# Reading Mutants of an Antibody Against Thioredoxin

Target, thioredoxin: MPGRIQEAGANEFDSIVASGVVLVDFWAQWCGPCLMQIPILEKVAQKWGDRVKFVKVNVDQNTSIAARHGIRSIPILLLYKDGRVVRQLVGVQSETALDSVLEAVTAAGS

Starting antibody, heavy and light chains, each numbered sequentially from its first residue: VH: EVKLEESGGGLVQPGGSMKLSCVASGFTSSDYHMNWVRQSPEKGLEWVAEIKLLTTRGVTYYAESVKGRFTISSDKSKRSVYLQMNNLRAEDTGIYFCSLRLKLSFYWGQGTLVTVSS VL: QAVVTQESALTTSPGETVTLTCRSSTGADGNEGFDNWVQEKPDHLFTGLIGGTSYRVPGVPARFSGSLIGDKAALTITGAQTDDEAIYFCALKTVTSTVFGGGTKLTVL

This is the structural model for those sequences.
């Protein structure tokens, strides 16, 4: 089951992020650091895939989603909990940094 | 071999208009980005405009200094990009380069000189 | 708008390793956007070297490499050659814009 990271577009984005814990990766093919982030996210997704949805949004293909979130620099990760953004992570994130954030968000009852 | 050829530069009076063209060749991708960049002694290199030519649509962006005066457009069948420049000012003087981005790779043309002078 | 800062000039010798740097005024943690590197030779001959921070454009010699060092982008020339004497510009590309640095004049003596 390679790549638990699903590509999301305008038609399905809102329904995907509406419930549970969802990590959203904003990326583009011209963004070298975004490409470095992908294998890190794949590794984190194998660890957290039962508890967290992993989604990527191409900002060139989905300009409305990017504009709605004010995305001007990438990579940027948005962490949703039950339809609300609870964290914004700017730039490339290490596996350790992602584990810490996901532990905090999934452990919180509120 | 990727090649870019700009044309259309010249002398124009302040308040005038000019249209630049760029023809790109030597690549096969249907998704690519084209940029106009200008160079002047006073400002160095300055990005002017971008058109992102995705499979179905183009998305455009402009430097603040040219919004409302310049329009980037394309003819994908000719692999051409254009820059329509209106209400030109002396500060628009410079060498205008066309630049092509294919994912992580990018290429530059040889430039066309635009002089805005009375 | 962001300001992108580069060294104005650097001098090296053939065979030496030299590193050029590029920093954005708005990239406080070094992760805002990423940098492209372009070489300018006379007469206004621009060659793309590095895209996406570290990707070498096909055909660019292997002595050119790109990286991030803290909050700076870096272009490293390992084993500089006299033909590397040129002006090197970096650019910060974002989703909606590109901002160029002032350029670094590299002299190879």
């Amino acid at each position: 089951m390679p790549g638990r990271i699903q590509e999301a577009g305008a038609n399905e984005f809102d329904s995907i992020v509406a419930s549970g814990v969802v990590l959203v990766d904003f990326w583009a093919q011209w963004c070298g650091p975004c490409l470095m982030q992908i294998p890190i996210l794949e590794k984190v997704a194998q660890k957290w895939g039962d508890r967290v949805k992993f989604v990527k949004v191409n900002v060139d293909q989905n300009t409305s989603i990017a504009a709605r979130h004010g995305i001007r620099s990438i990579p940027i990760l948005l962490l949703y909990k039950d339809g609300r953004v609870v964290r914004q992570l700017v730039g490339v994130q290490s596996e350790t940094a992602l584990d810490s954030v996901l532990e905090a968000v999934t452990a919180a009852g509120s | 071999e990727v090649k870019l050829e700009e044309s259309g530069g010249g002398l124009v009076q302040p308040g005038g208009s000019m249209k630049l063209s760029c023809v790109a060749s030597g690549f096969t991708s249907s998704d690519y980005h084209m940029n106009w960049v200008r160079q002047s002694p006073e400002k160095g290199l300055e990005w002017v405009a971008e058109i992102k030519l995705l499979t179905t649509r183009g998305v455009t962006y402009y430097a603040e200094s040219v919004k409302g005066r310049f329009t980037i457009s394309s003819d994908k069948s000719k692999r051409s990009v254009y820059l329509q420049m209106n209400n030109l000012r002396a500060e628009d003087t410079g060498i205008y380069f066309c630049s092509l981005r294919l994912k992580l790779s990018f290429y530059w043309g040889q430039g066309t000189l635009v002089t805005v002078s009375s | 708008q962001a300001v992108v800062t580069q060294e104005s000039a650097l001098t090296t010798s053939p065979g030496e390793t030299v590193t050029l740097t590029c920093r954005s005024s708005t990239g406080a943690d070094g992760n805002e956007g990423f940098d492209n590197w372009v070489q300018e030779k006379p007469d206004h001959l621009f060659t793309g070297l590095i895209g996406g921070t570290s990707y070498r454009v096909p055909g660019v010699p292997a002595r050119f490499s790109g990286s991030l060092i803290g909050d700076k982008a870096a272009l490293t020339i390992t084993g500089a050659q006299t033909d590397d004497e040129a002006i090197y510009f970096c650019a910060l590309k974002t989703v909606t814009s590109t901002v160029f640095g002032g350029g670094t004049k590299l002299t190879v003596l």

Every structure and every binding outcome below is computed; nothing here has been measured in a laboratory.

## Heavy-chain R101K / light-chain V95I

Does the heavy-chain R101K / light-chain V95I mutant weaken the interaction between the binder and the target?

Prediction: Yes, it weakens it by a large margin, and the starting design remains the current lead. In that lead, heavy-chain Arg101 in CDR-H3 lies against target Trp30. Light-chain Val95 in CDR-L3 touches target Val59, Ile71, Arg72 and Ile74, and its backbone hydrogen-bonds with the backbone of Arg72. Neither new side chain is placed with confidence. Isoleucine is as nonpolar as valine but larger, so a snug pocket may be overfilled; the pair cannot show which replacement does the harm.

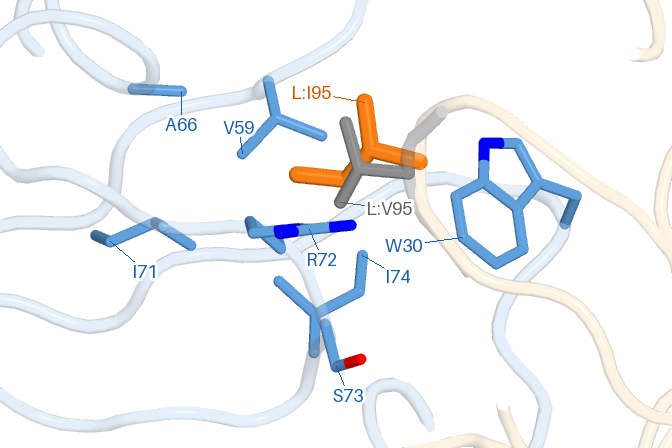
Light-chain V95I near target Val59, Ile71, Arg72 and Ile74, with the old side chain gray, the new one orange and the target's residues blue. Throughout, dashed lines are the polar contacts of just the one model drawn; a bond that most other predictions lack is treated as absent in the text.

## Heavy-chain D31G / K103N

I wonder if you could help me understand the effect of heavy-chain D31G / K103N on how well the binder recognises the target.

Prediction: Recognition suffers, plainly, and the current lead is kept. Before the change, Asp31 in CDR-H1 only grazes target Gln61, while Lys103 in CDR-H3 rests on target Gln29. The mutant has no reliable placement for either new residue. Asparagine is shorter than lysine and uncharged, so a weaker hold on Gln29 is a reasonable inference, though glycine's effect is not separated from it.

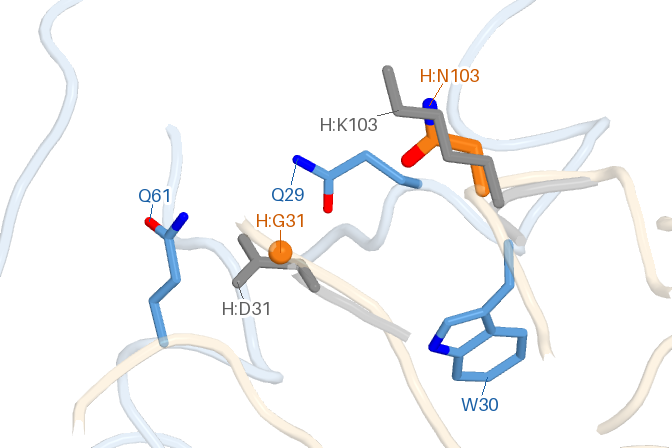
Heavy-chain K103N and D31G, with target Gln29, Trp30 and Gln61.

## Heavy-chain D31Y / K52L

What is the net effect on binding when the current lead is altered to give the heavy-chain D31Y / K52L mutant?

Prediction: No net effect, so the current lead stands. Lys52 in CDR-H2 contacts target Asp60 and forms a salt bridge with it. Leu52 keeps the contact but cannot keep the salt bridge. Tyr31 finds no lasting partner on the target. Nearby, heavy-chain Leu54 gains target Gln61, while light-chain Val95 loses Ile74. The new contact may help offset the lost charge pairing.

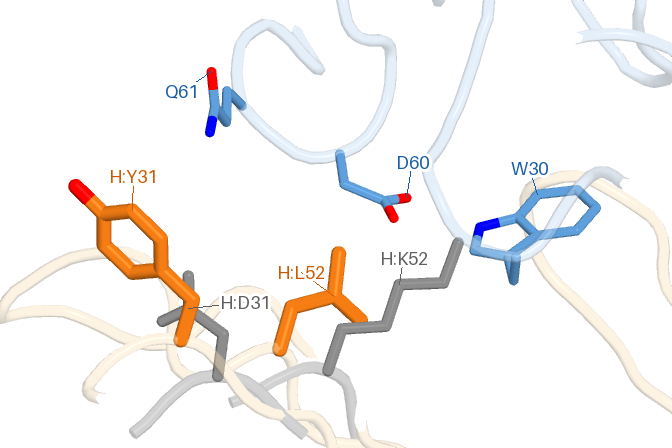
Heavy-chain K52L and D31Y, with target Trp30, Asp60 and Gln61.

## Heavy-chain L104M / light-chain V95L

Estimate whether heavy-chain L104M / light-chain V95L improves, impairs, or maintains binding.

Prediction: Likely impairs, by a large margin; the current lead is unchanged. Leu104 in CDR-H3 sits on target Trp30 and Leu35, and light-chain Val95 holds the Val59, Ile71, Arg72 and Ile74 patch. In the mutant, neither position is modelled with confidence. Leucine, like isoleucine, is nonpolar but larger than valine, so size again looks a likelier problem at 95 than polarity. Methionine at 104 shares the blame for now.

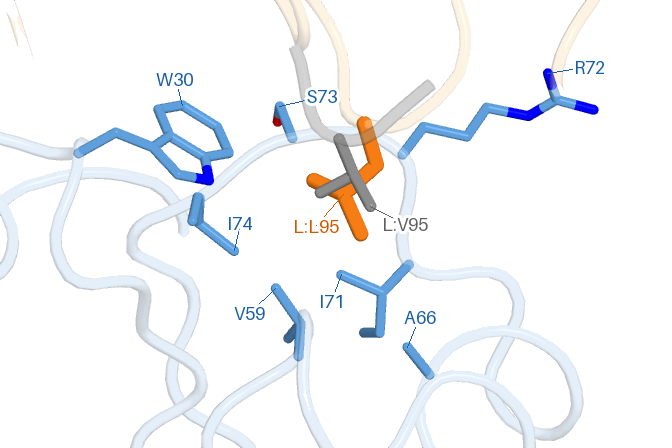
Light-chain V95L beside target Val59, Ile71, Arg72 and Ile74.

## Heavy-chain H33I / light-chain K93Y

Would heavy-chain H33I / light-chain K93Y be a step backward for this binder?

Prediction: Yes, binding worsens plainly, and the current lead is retained. His33 in CDR-H1 makes slight contact with target Trp30 and Asp60; Ile33 leans more fully on Trp30 but leaves Asp60. Light-chain Lys93 in CDR-L3 starts out against Trp30, whereas Tyr93 has no stable contact. Heavy-chain Lys103 also lets go of Gln29. The lost contacts may outweigh the better one at 33.

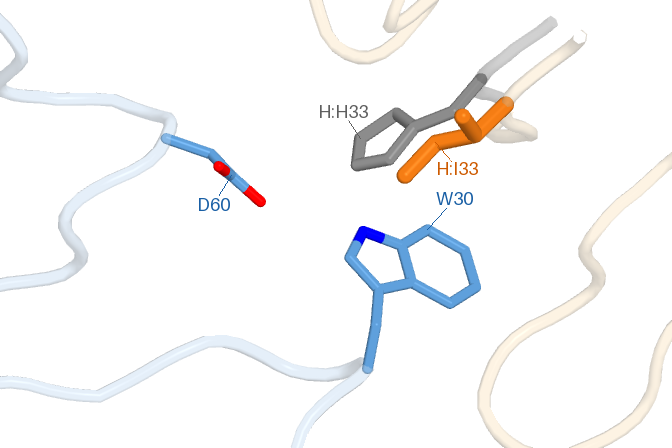
Heavy-chain H33I, with target Trp30 and Asp60.

## Heavy-chain L54D / light-chain K93A

Can you tell me whether heavy-chain L54D / light-chain K93A improves or worsens binding to the target?

Prediction: It worsens it, by a large margin, so the current lead carries on. Leu54 in CDR-H2 covers target Asp60, and light-chain Lys93 touches Trp30. Neither replacement has a dependable pose. Aspartate gives up leucine's nonpolar bulk and brings a negative charge toward another one, a plausible source of repulsion. Alanine at 93 also removes most of a long side chain, so the loss cannot be assigned to one position.

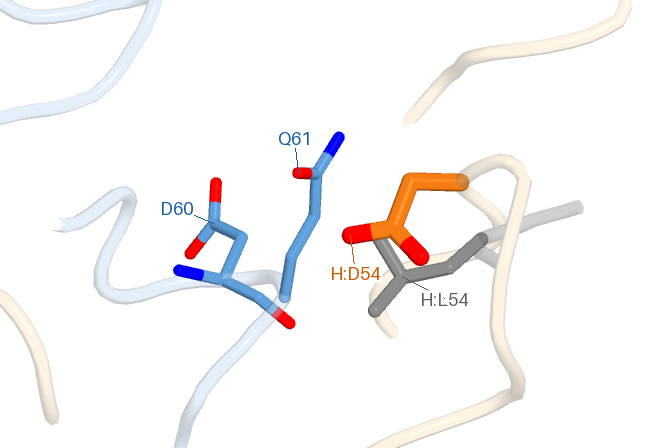
Heavy-chain L54D, with target Asp60 and Gln61.

## Heavy-chain D31N / light-chain F34W

Does the heavy-chain D31N / light-chain F34W mutant weaken the interaction between the binder and the target?

Prediction: Yes, it weakens it greatly, and the current lead does not change. Light-chain Phe34 in CDR-L1 touches target Trp30, Cys31 and Pro33; heavy-chain Asp31 merely skims Gln61. The model settles on no clear position for Trp34 or Asn31. Tryptophan is larger than phenylalanine, so crowding at 34 is a fair inference, but the two replacements are not tested apart.

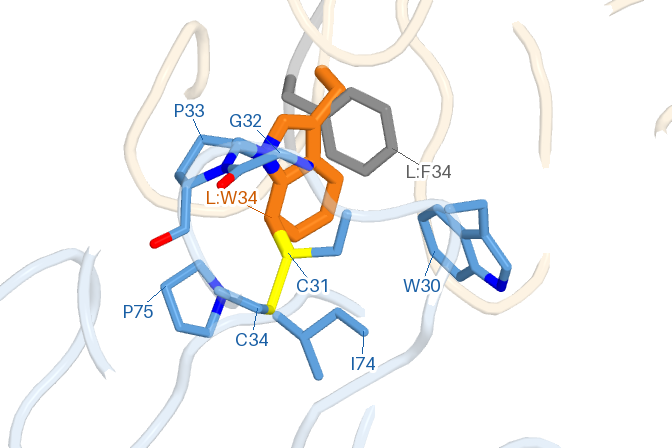
Light-chain F34W, with target Trp30, Cys31 and Pro33.

## Heavy-chain K103H / L104I

I wonder if you could help me understand the effect of heavy-chain K103H / L104I on how well the binder recognises the target.

Prediction: Recognition looks essentially the same, and the current lead stays in place. His103 still meets target Gln29, as Lys103 does. Ile104 still meets Trp30 but no longer reaches Leu35. Isoleucine remains nonpolar, which probably suits the Trp30 surface well enough to make the missing Leu35 contact affordable.

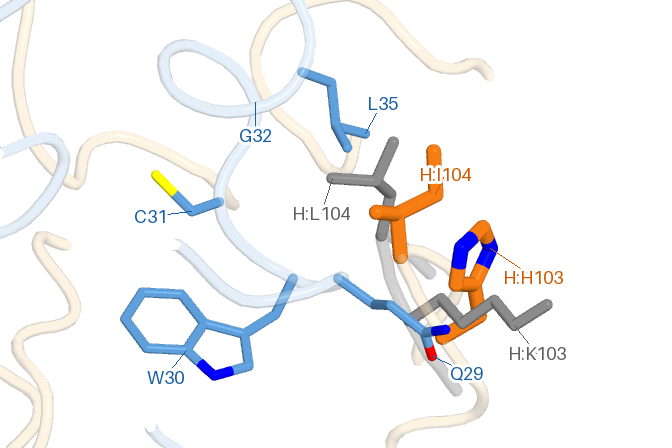
Heavy-chain L104I and K103H, with target Gln29, Trp30 and Leu35.

## Heavy-chain R57K / light-chain F34L

What is the net effect on binding when the current lead is altered to give the heavy-chain R57K / light-chain F34L mutant?

Prediction: A net gain in binding, a plain one, and this mutant becomes the current lead. Arg57 in CDR-H2 has no stable target contact, while Lys57 lightly meets target Gln61 and Thr63. Light-chain Leu34, however, gives up Phe34's contacts with Trp30, Cys31 and Pro33. The contacts therefore do not fully explain the gain. Relief from a bulky ring at 34 is possible, but unproven by this pair.

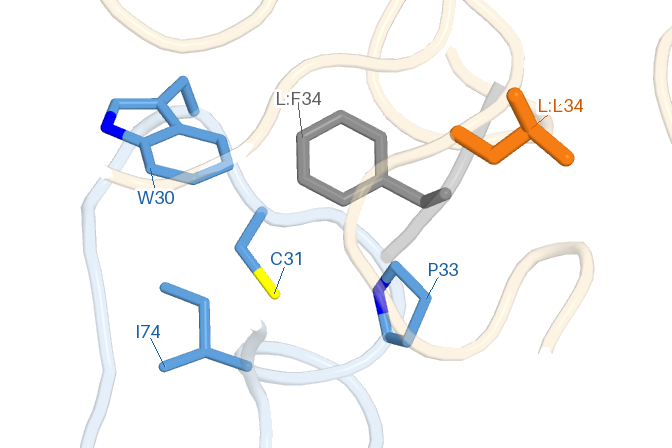
Light-chain F34L, with target Trp30, Cys31 and Pro33.

## Heavy-chain L54N / K103L

Estimate whether heavy-chain L54N / K103L improves, impairs, or maintains binding.

Prediction: Likely impairs, plainly; the lead with Lys57 and light-chain Leu34 is kept. Leu54 now covers both Asp60 and Gln61 on the target, and Asn54 only skims them. Leu103 stays against Gln29 but lacks lysine's charge. Replacing a nonpolar side chain with a polar one at 54 probably costs contact, though the change at 103 may contribute.

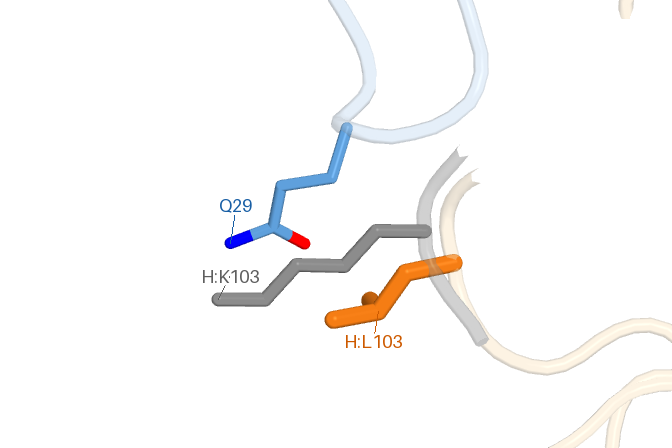
Heavy-chain K103L, with target Gln29.

## Light-chain E32L / K93R

Would light-chain E32L / K93R be a step backward for this binder?

Prediction: No, more like standing still, and the current lead is unchanged. Glu32 in CDR-L1 touches target Ser73; Leu32 turns to Val90 and Gly91 instead, while neighbouring light-chain Asn31 loses Gly91. Arg93 holds Trp30 just as Lys93 does. Arginine is also long and positively charged, so its acceptance at 93 is unsurprising.

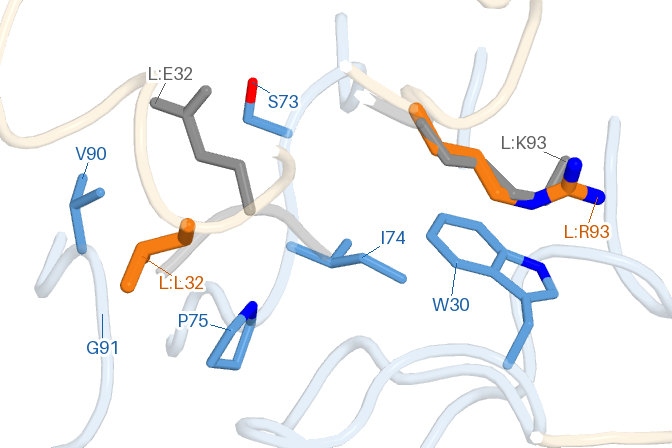
Light-chain E32L and K93R, with target Trp30, Ser73, Val90 and Gly91.

## Heavy-chain L54S / light-chain K93A

Can you tell me whether heavy-chain L54S / light-chain K93A improves or worsens binding to the target?

Prediction: It worsens it, plainly, and the current lead remains. Ser54 makes only slight contact with Asp60 and Gln61, where Leu54 covers them. Light-chain Ala93 still touches Trp30, and light-chain Leu34 gains Trp30 and Cys31. Since contacts grow on the light chain, the small, polar serine is the likelier weak point, but alanine is not cleared.

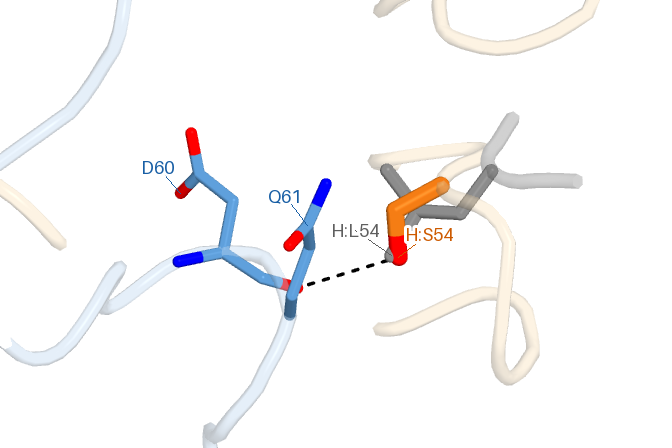
Heavy-chain L54S, with target Asp60 and Gln61.

## Heavy-chain K57L / light-chain K93E

Does the heavy-chain K57L / light-chain K93E mutant weaken the interaction between the binder and the target?

Prediction: No, the interaction is essentially unaffected, so the current lead holds. Leu57 loses lysine's light touch on Gln61 and Thr63. Glu93 keeps the contact with Trp30 despite its reversed charge. Light-chain Leu34 gains Trp30, while Asn31 and Glu32 lose Gly91 and Ser73. A positive charge at 93 therefore seems unnecessary, unless the other replacement masks a cost.

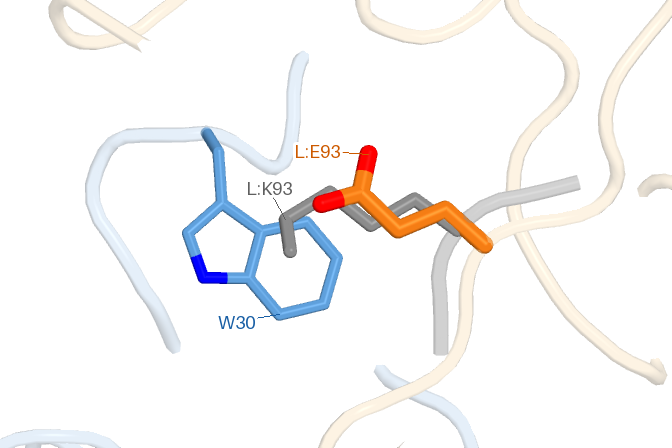
Light-chain K93E, with target Trp30.

## Heavy-chain R101L / light-chain L34V

I wonder if you could help me understand the effect of heavy-chain R101L / light-chain L34V on how well the binder recognises the target.

Prediction: Recognition improves by a large margin, and this mutant becomes the current lead. Leu101 keeps Arg101's contact with target Trp30. Light-chain Val34 reaches Trp30 and Cys31, where Leu34 has no stable contact, and light-chain Thr53 gains Pro33. These outweigh the loss of Asn31 from Gly91 and Glu32 from Ser73. Nonpolar side chains plausibly suit the Trp30 surface, but the pair does not divide the credit.

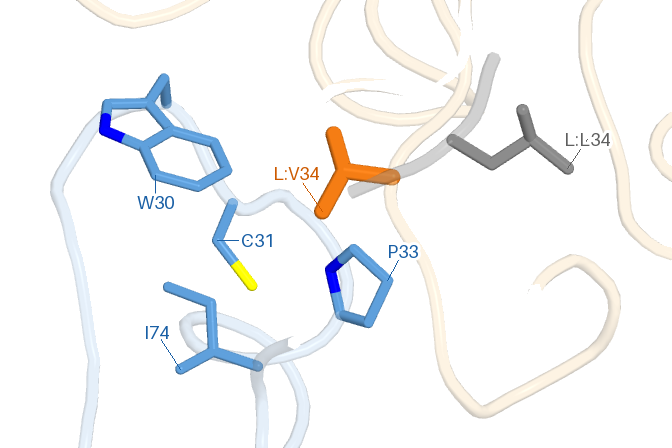
Light-chain L34V, with target Trp30, Cys31 and Pro33.

## Heavy-chain L104M / light-chain T94A

What is the net effect on binding when the current lead is altered to give the heavy-chain L104M / light-chain T94A mutant?

Prediction: No net effect, and the current lead is kept. Met104 preserves leucine's contacts with Trp30 and Leu35, as expected of another nonpolar side chain. Light-chain Ala94 still brushes Trp30 and Arg72 but drops Ser73. Light-chain Val34 gains Pro33, and Val95 gains Ser73 and Ile74, without a predicted benefit overall.

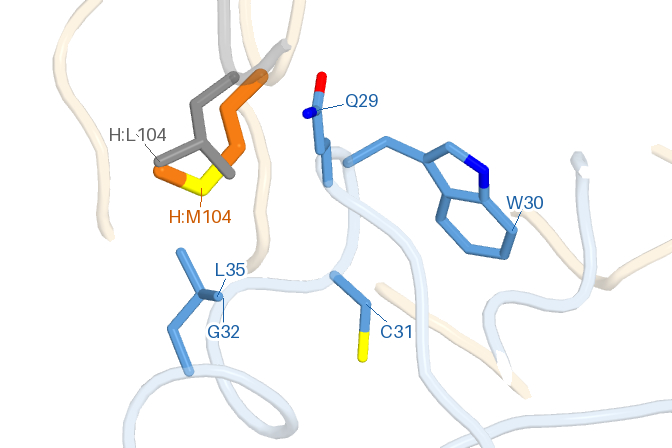
Heavy-chain L104M, with target Gln29, Trp30 and Leu35.

## Heavy-chain S29E / light-chain D35A

Estimate whether heavy-chain S29E / light-chain D35A improves, impairs, or maintains binding.

Prediction: Likely improves, plainly, and this mutant becomes the current lead. Neither Ser29 in CDR-H1 nor light-chain Asp35 in CDR-L1 has a stable target contact, and neither do Glu29 and Ala35. The contacts do not explain the gain, and the pair leaves open which replacement matters.

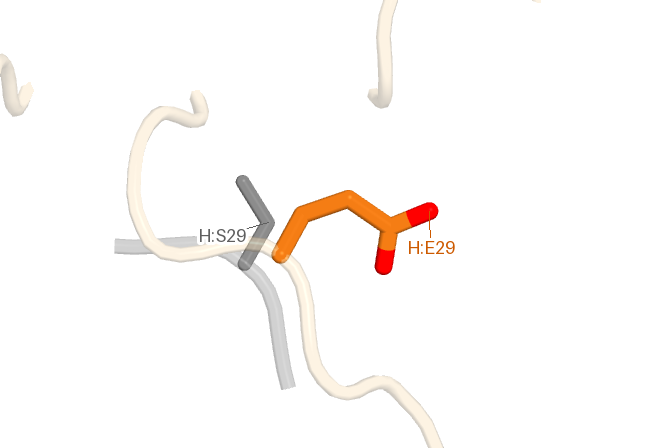
Heavy-chain S29E, with no target residue close enough to be drawn.

## The overall best design

The last lead is the overall best, predicted to bind far better than the start. It carries heavy-chain S29E, R57K and R101L with light-chain F34V and D35A. In its confident model, the Lys57 side chain hydrogen-bonds to the backbone of target Gln61.

Final antibody, heavy and light chains: VH: EVKLEESGGGLVQPGGSMKLSCVASGFTESDYHMNWVRQSPEKGLEWVAEIKLLTTKGVTYYAESVKGRFTISSDKSKRSVYLQMNNLRAEDTGIYFCSLLLKLSFYWGQGTLVTVSS VL: QAVVTQESALTTSPGETVTLTCRSSTGADGNEGVANWVQEKPDHLFTGLIGGTSYRVPGVPARFSGSLIGDKAALTITGAQTDDEAIYFCALKTVTSTVFGGGTKLTVL

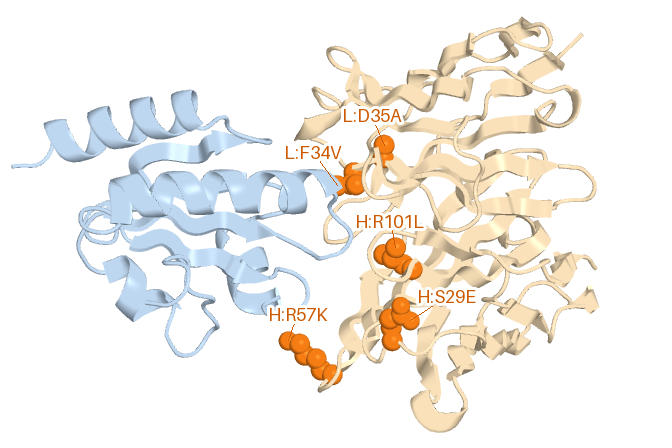
The whole final complex, target pale blue and binder pale orange, with side chains that differ from the start as orange spheres.

## What this target wants from a binder

The predictions favor nonpolar side chains around target Trp30. Heavy-chain 104 accepts leucine, isoleucine or methionine, and leucine at 101 belongs to the largest gain. At light-chain 34, valine and leucine appear in gains and tryptophan in a large loss, so compact nonpolar groups look safer than bulky rings.

Light-chain 95 is best left as valine: isoleucine and leucine both accompany large losses. Methionine at 104 later proves neutral, which shifts suspicion toward V95L, although the background differs.

Beside target Asp60 and Gln61, heavy-chain 54 favors leucine. Aspartate, asparagine and serine all appear in losing pairs, so polar replacements there are best avoided. Lys52 offers a salt bridge to Asp60, yet leucine is tolerated in its one test. Lys57 sits well in the final model, but its share of the gain is unknown.

Facing Gln29, heavy-chain 103 accepts lysine or histidine, while asparagine and leucine come with losses. At light-chain 93, lysine, arginine and glutamate all serve, suggesting that reach matters more than charge; alanine and tyrosine appear only in losing pairs. Because every mutant combines two replacements, these preferences are predictions still to be tested one position at a time.